# Shaping a minibinder against 6-carboxytetrahydropterin synthase

A phenylalanine on a strand of 6-carboxytetrahydropterin synthase offers a binder two things at once: an aromatic ring to lean on and a backbone to hydrogen-bond with. Near it lie loops carrying charged side chains and a helix that mixes polar and greasy ones. Here we follow a 63-residue minibinder as a script makes replacements in it. Every structure and binding effect described is a computational prediction, and nothing has been measured.

Target sequence: MEIHINGGANNIRFSAAHFIPNIEKCSRLHGHDYSVDLTLNGEMVEGVLIDYGIIKKEIRDIIDPIDHKVIVPARDRYSVHKVENGVCTVNFRQKEYQFPERDVFFLDSDMSSSENLSQYFFTMLSERIRKHRNIKFLTVVVYEGPGQGAKSEGGIDQ

Starting binder: QKYLDVDIVMRAFRGRKMAMRRLRRIKRDLESGKLSPYAADQLMKQIIPVGIANDPSLAKLLQ

Structure prediction before any mutation:
């Protein structure tokens, strides 16, 4: 059995700013209105795969800390960061950005692309829902506005 | 400043394969200097709420 949740239609969305160091225009600080689509596969229990309200709450709890933040890669490779005196400083390719640390979300990645976000959401949501033993497979798609999305999918470790 | 201790967090997450794999990677990169103590603390503070969703007793790690 499979269910699908359209993130745009169900207010599974967040606004965030980021930068992609290796791409000319995308290396400038800019933002997107992101949405997150979910697909769950598994076996029905009592005629239901999962309560839509439960899965919506789980994904919203993951995205809410990112909403209205600057996404900074936590792992230094293409950019480096330092936090001192409440300020996050980011450097790459002779650029320097400074943000209040409370305005930053550190993504567990070396880049802040939609691909990295989809992997992050898959990992975090899989852990949150693993107690639902009837759910076997999860697909996450992260859209940067309409029509462009990155997918991460896999089995759920139970 | 009070940063989370990765070994304490790992003990609390024993048996959670995906979370433990992430925590082992954080510990390895913290020991090698690829991940700062500040960044490691932030990443663990993202993992703990996910664990609380399935085990509320983990909330004590954020105190």
């Amino acid at each position: 059995m499979e269910i699908h949740i359209n993130g745009g239609a169900n207010n599974i969305r967040f606004s965030a700013a980021h930068f992609i160091p290796n791409i000319e225009k995308c290396s400038r600080l800019h933002g997107h209105d992101y949405s997150v689509d979910l697909t769950l596969n598994g076996e029905m229990v009592e005629g239901v795969l999962i309560d839509y309200g439960i899965i919506k709450k789980e994904i919203r709890d993951i995205i809410d800390p990112i909403d209205h933040k600057v996404i900074v890669p936590a792992r230094d490779r293409y950019s480096v960061h330092k936090v001192e005196n409440g300020v996050c400083t980011v450097n790459f390719r002779q650029k320097e950005y400074q943000f209040p640390e409370r305005d930053v979300f550190f993504l567990d990645s070396d880049m802040s692309s939609s691909e990295n976000l989809s992997q992050y959401f898959f990992t975090m949501l899989s852990e949150r829902i693993r107690k639902h033993r009837n759910i076997k497979f999860l697909t996450v798609v992260v859209y940067e506005g309409p029509g462009q999305g990155a997918k991460s999918e896999g089995g759920i470790d139970q | 400043q009070k940063y989370l201790d990765v070994d304490i967090v790992m003990r609390a997450f024993r048996g959670r394969k995906m979370a433990m794999r992430r925590l082992r990677r954080i510990k390895r990169d913290l020991e090698s200097g690829k991940l700062s103590p500040y960044a490691a603390d932030q990443l663990m503070k993202q993992i703990i709420p996910v664990g609380i969703a399935n085990d509320p007793s983990l909330a004590k790690l954020l105190q």

That phenylalanine is the target's F106. In the starting model, Y38, Q42 and Q46 of the binder's third helix gather around it. The binder's second helix supplies salt bridges, from R22 to the target's D108 and from D29 to the target's R75. Both binder helices also meet the target helix that carries T123, M124 and E127.

Each mutant is made from the best design so far, called the reference, and is compared with it.

## 1. D29→V and S36→V

With D29→V in helix 2 and S36→V in the following loop, predicted affinity falls sharply. The binder's D29 forms a salt bridge with the target's R75, while S36 only grazes the target's H81. Valine has no charge to offer arginine, so the missing bridge is a plausible cause. The mutant cannot be placed reliably on the target, however, and the two effects cannot be separated. The starting design remains the reference.

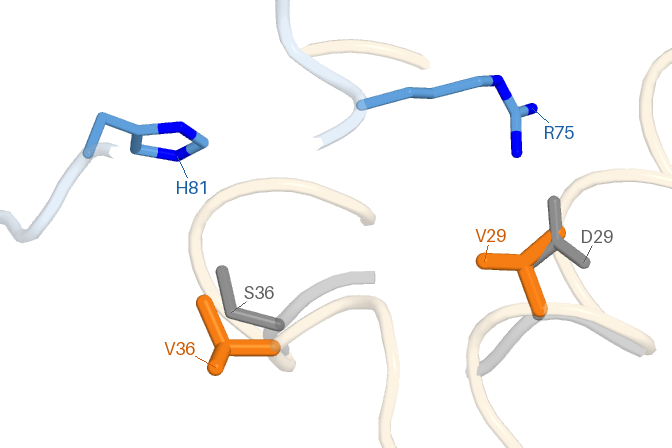
D29→V and S36→V laid onto the reference pose near target R75 and H81, with old side chains gray, new ones orange and target residues blue. Only one of the repeated predictions is pictured each time, with dashes for its possible hydrogen bonds; the discussion ignores those that don't recur across predictions.

## 2. L35→Y and I47→T

Predicted binding is weaker when L35→Y, in the loop, is paired with I47→T, in helix 3. In the reference, L35 rests against the target's A74 and R75, and I47 brushes its M124. Tyrosine may fit the leucine's spot poorly, and threonine is less suited to a helix than isoleucine, but no dependable model of the complex emerges to test either idea. Neither replacement is kept.

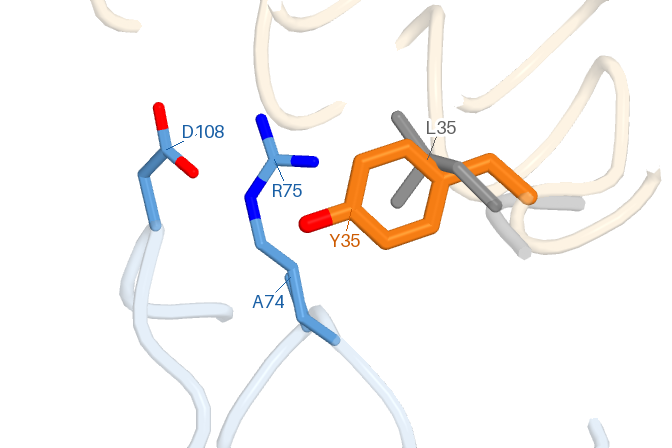
L35→Y laid onto the reference pose, beside target A74, R75 and D108.

## 3. L35→V and Q42→L

This mutant carries L35→V and Q42→L, and predicted affinity falls. Valine may be too short to reach the target's A74 and R75 as leucine does. In helix 3, Q42 lies against the target's F106, where leucine would seem a reasonable partner for the ring. With the mutant's placement uncertain, either replacement could be responsible, and the reference stands.

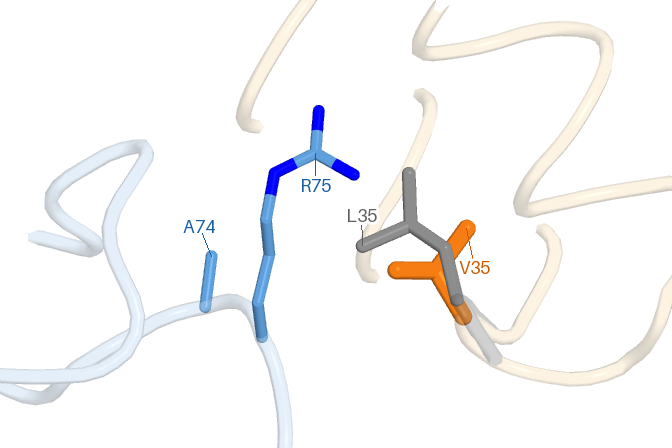
L35→V superimposed on the reference pose, with target A74 and R75.

## 4. L43→E and N54→Y

Two helix 3 replacements, L43→E and N54→Y, make predicted binding much weaker. L43 nestles against the target's A74 and D108, and N54 hydrogen-bonds to the backbone of its E127. A glutamate at 43 would bring negative charge up against D108, while tyrosine is unlikely to reproduce asparagine's short hydrogen-bonding reach. Both are inferences, since the mutant finds no convincing position. It is set aside.

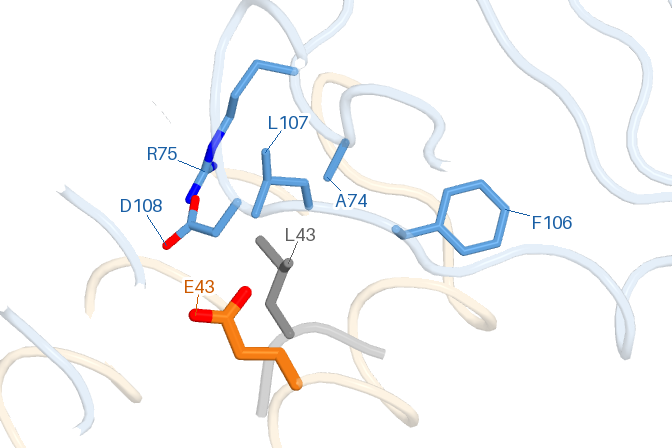
L43→E among target A74, R75, F106, L107 and D108.

## 5. R16→S and A19→L

Predicted affinity rises with R16→S, in the loop before helix 2, and A19→L, within that helix. R16 forms a salt bridge with the target's E127, but it also sits near the target's positively charged R130. Serine holds E127 through a hydrogen bond, and the backbone of the binder's G15 gains a hydrogen bond to R130. Meanwhile L19 settles against E127, which alanine hardly reaches.

Less repulsion and fuller packing may both contribute. This mutant becomes the reference.

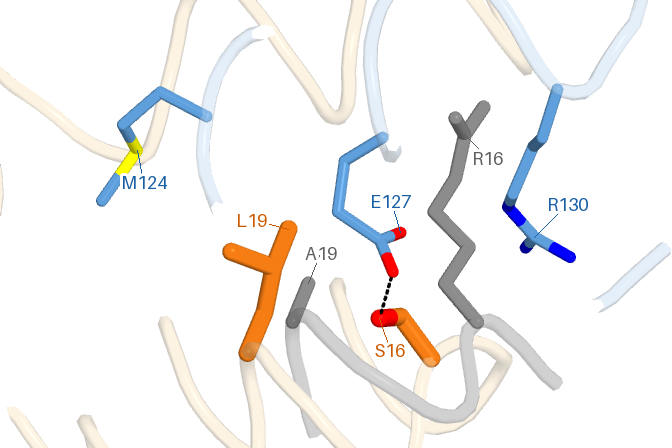
R16→S and A19→L facing target M124, E127 and R130.

## 6. L35→A and L43→H

Combining L35→A with L43→H brings a large fall in predicted affinity. Both leucines touch the target's A74 in the reference, and L43 also meets its F106 and D108. Alanine removes much of one greasy side chain, and histidine turns the other into a polar ring, which probably undoes this small hydrophobic patch. The new contacts cannot be modelled with confidence, and both leucines stay.

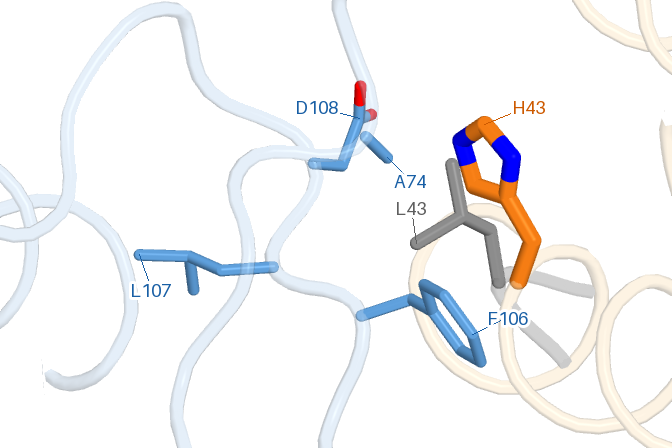
L43→H with target A74, F106, L107 and D108.

## 7. L19→A and A53→G

Predicted binding is weaker after L19→A and A53→G. Back as alanine, position 19 loses its hold on the target's E127. Nearby contacts go too: the hydrogen bonds from G15 and S16 to the target's R130 and E127, and M18's contact with its T123.

Position 53 skims the target's K131 either way. This suggests that L19 supports its neighbours, although glycine could also loosen helix 3. The reference is unchanged.

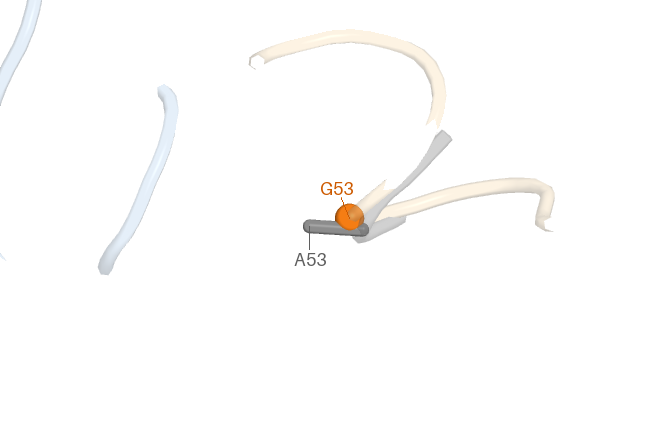
A53→G, with no target residue near enough to draw.

## 8. R22→G and L43→W

For R22→G together with L43→W, predicted binding is far weaker. R22 pairs with the target's D108 and lies along its T123 and M124, and glycine can do neither job. Tryptophan may also be too large for the space that L43 fills beside D108. The model gives no trustworthy arrangement for this mutant, and it is dropped.

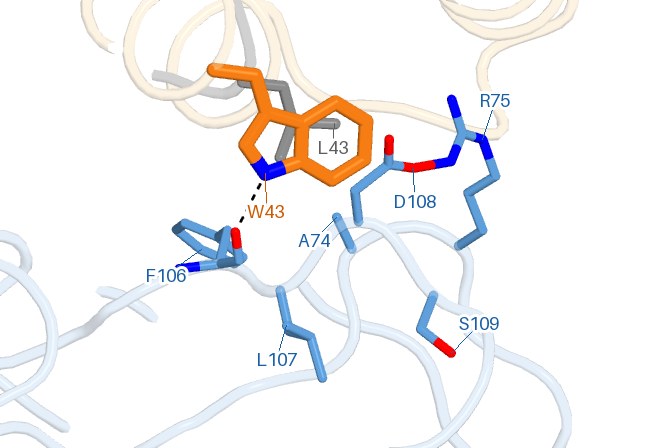
L43→W surrounded by target A74, R75, F106, L107, D108 and S109.

## 9. D29→S and V50→P

Predicted affinity falls with D29→S and V50→P. Serine trades the salt bridge to the target's R75 for a glancing touch. V50 sits against the target's M124, E127 and R128, whereas proline only just reaches R128 and may distort helix 3.

The binder's S36 gains a hydrogen bond to the target's H81, and M18 moves from the target's T123 to E127, but G15 and S16 lose their hydrogen bonds. The gains apparently do not cover the losses, so the reference holds.

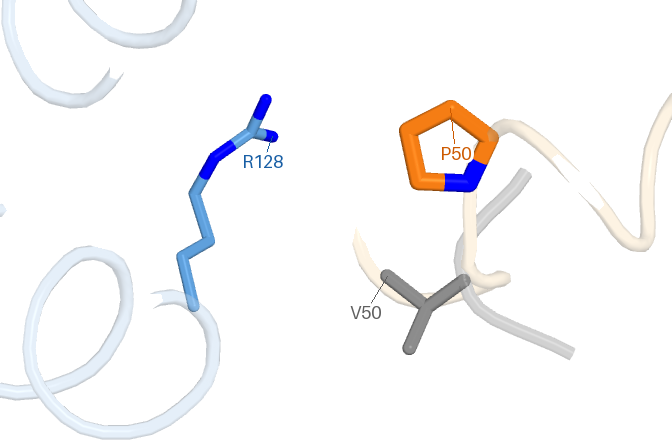
V50→P near target R128, with the old binder laid onto the new pose.

## 10. R22→Y and V50→G

A steep fall in predicted affinity follows R22→Y and V50→G. Tyrosine retains bulk at 22 but lacks the charge that pairs with the target's D108. Glycine leaves position 50 with no side chain to offer the target helix and makes the backbone more flexible. Either could matter, and the bound structure is too uncertain to decide. Both are discarded.

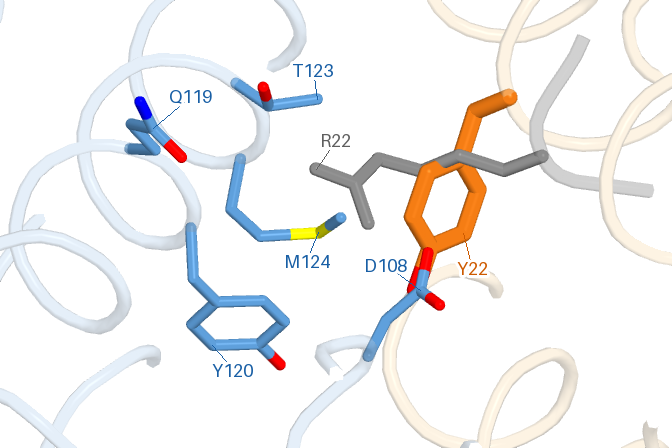
R22→Y beside target D108, Q119, Y120, T123 and M124.

## 11. D29→R and K34→I

The charge reversal D29→R, with K34→I in the loop, gives weaker predicted binding. Locally the contacts look attractive. Position 29 leaves the target's R75 for a salt bridge with D76 and a hydrogen bond to the backbone of H81. I34 leans on the target's K82 and makes a backbone hydrogen bond with V83, where lysine has no lasting contact.

But the whole binder shifts, and its G15, S16 and M18 lose contacts with the target helix. New bonds at one end seem to be paid for at the other, and the mutant is not carried forward.

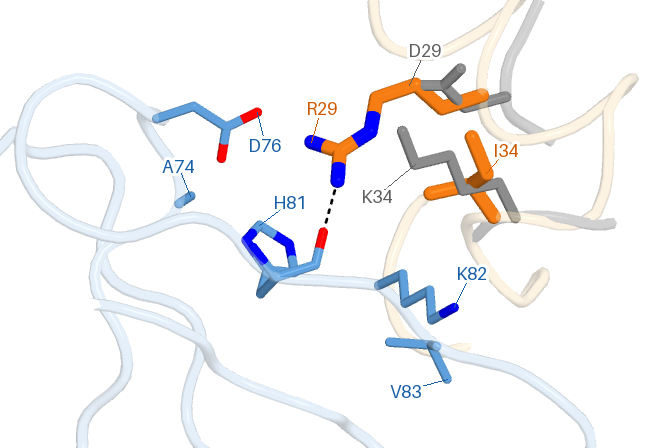
D29→R and K34→I with target A74, D76, H81, K82 and V83, the old binder laid onto the new pose.

## 12. M18→I and V50→A

Predicted binding is much stronger with M18→I and V50→A. In helix 2, isoleucine keeps methionine's contact with the target's T123 and adds S126. In helix 3, alanine keeps the target's E127 but gives up M124 and R128. The binder's N54 gains a hydrogen bond to the backbone of the target's K131, while G15 loses its bond to R130.

One reading is that a compact isoleucine and a small, helix-friendly alanine let both helices seat better, though neither can be credited alone. This mutant is the new reference.

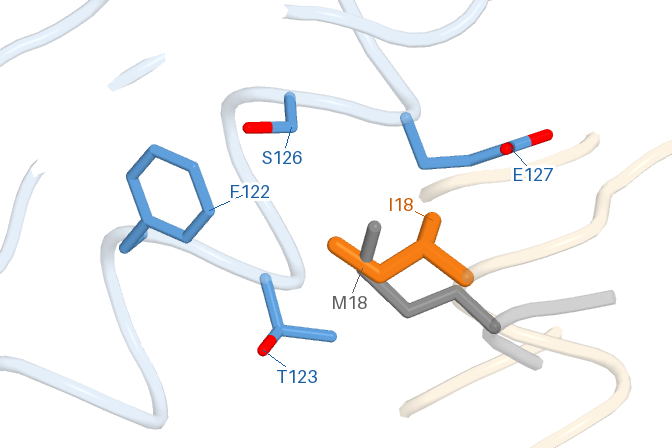
M18→I against target F122, T123, S126 and E127.

## 13. R22→E and N54→W

With R22→E and N54→W, predicted affinity falls a long way. In the reference, R22 bridges to the target's D108 and hydrogen-bonds to T123, so glutamate would turn an attraction into a repulsion. Tryptophan at 54 probably sacrifices the bond to the target's K131 backbone and adds bulk near R130. No reliable placement is found, and the reference stays.

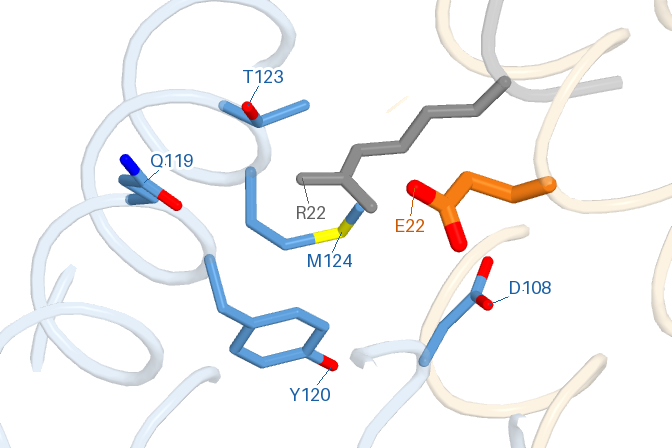
R22→E near target D108, Q119, Y120, T123 and M124.

## 14. L4→G and P49→K

L4→G and P49→K together yield stronger predicted binding. Position 4, in helix 1, has no persistent contact with the target before or after. P49 only brushes the target's R128, while lysine reaches out to hydrogen-bond with the backbone of its D61, at the price of a like charge near R128.

The new bond may help, as may removing a proline from helix 3, and an indirect effect of G4 cannot be excluded. Both replacements enter the reference.

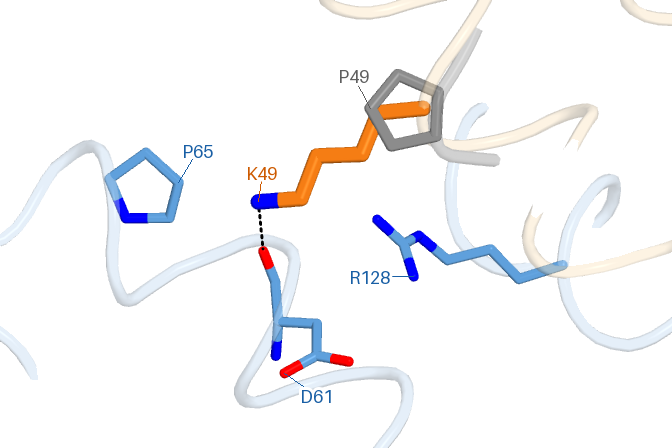
P49→K with target D61, P65 and R128.

## 15. E31→K and L43→F

Predicted affinity falls greatly with E31→K and L43→F. Position 31, in helix 2, makes no steady contact in either form. Phenylalanine at 43 keeps the target's A74 and D108 and adds F106 and L107, and the binder's A39 and Q42 gain contacts on the same strand.

However, Y38 loses both its hydrogen bond to the target's E101 and its contact with F106, and I18 parts from the target's S126. The ring appears to rearrange the interface around itself, although the charge reversal at 31 may play a part. Neither is kept.

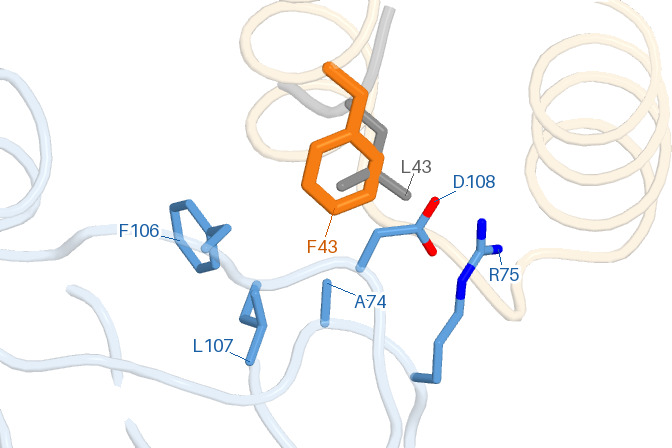
L43→F amid target A74, R75, F106, L107 and D108.

## 16. I26→Y and L43→F

When L43→F is paired with I26→Y in helix 2, predicted binding is far weaker. I26 scarcely meets the target's R75, whereas tyrosine presses on its D108 and hydrogen-bonds to it. F43 again spreads onto the target's F106 and L107.

Further along, the binder's K17 and I18 lose the target's D157, and I18 also loses S126. Two large falls that share F43 cast suspicion on the ring, though it is never tested alone. The reference keeps I26 and L43.

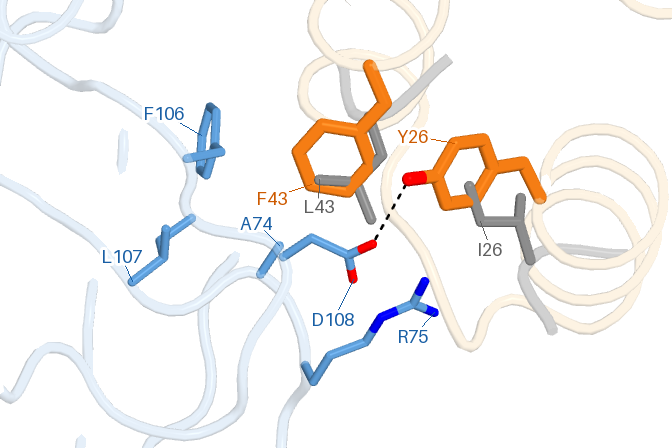
I26→Y and L43→F with target A74, R75, F106, L107 and D108.

## 17. L19→D and A50→H

L19→D with A50→H makes predicted affinity fall heavily. Where leucine rests on the target's E127, aspartate sets one negative charge beside another. Histidine at 50 reaches the target's I62, M124 and R128, and hydrogen-bonds to R128. Yet K17 loses the target's D157, and I18 comes away from T123 and S126. Repulsion at 19, bulk at 50 or both may lift the start of helix 2. The reference is retained.

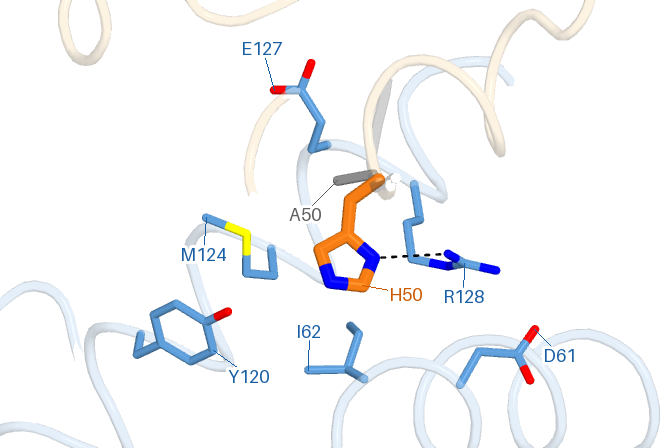
A50→H among target D61, I62, Y120, M124, E127 and R128.

## The best design

The best design is mutant 14, which carries L4→G, R16→S, M18→I, A19→L, P49→K and V50→A. Its predicted binding is much stronger than that of the starting design, and its interface is modelled with confidence.

Final binder: QKYGDVDIVMRAFRGSKILMRRLRRIKRDLESGKLSPYAADQLMKQIIKAGIANDPSLAKLLQ

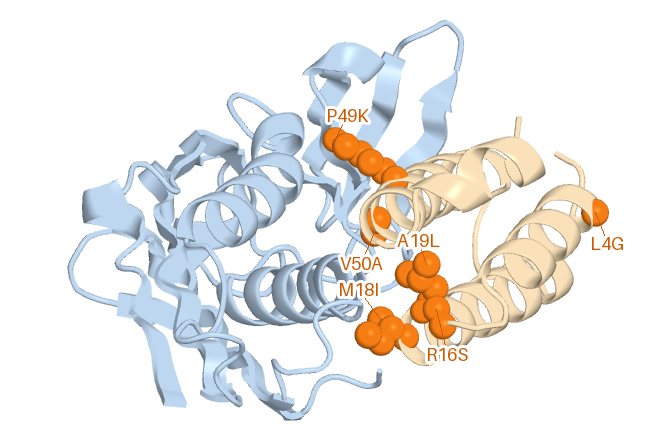
The whole final complex, with the target pale blue, the binder pale orange and side chains that differ from the start as orange spheres.

## What this target wants from a binder

Because replacements come in pairs, preferences at single positions are inferences. Along the target helix from T123 to R130, the predictions favor a small, neutral hydrogen-bonding residue at binder position 16 and aliphatic side chains at 18 and 19. In helix 3, they favor alanine at 50, flanked by K49 and N54, which bond to the target's backbone. Mutants with glycine, proline or histidine at 50, or an acid at 19, all have weaker predicted binding.

At the target's loops, the predictions favor complementary charges, with binder R22 facing D108 and binder D29 facing R75. They also favor leucines at 35 and 43. Every mutant with an acidic, polar or aromatic residue at 43 shows a large fall in predicted affinity. Around the target's F106, the best design retains Y38, Q42 and Q46, although Y38 and Q46 are never varied.

Above all, the predictions favor keeping the whole interface seated. Avoid larger side chains that collect contacts in one spot while binder residues 16 to 19 lose their hold on the target helix.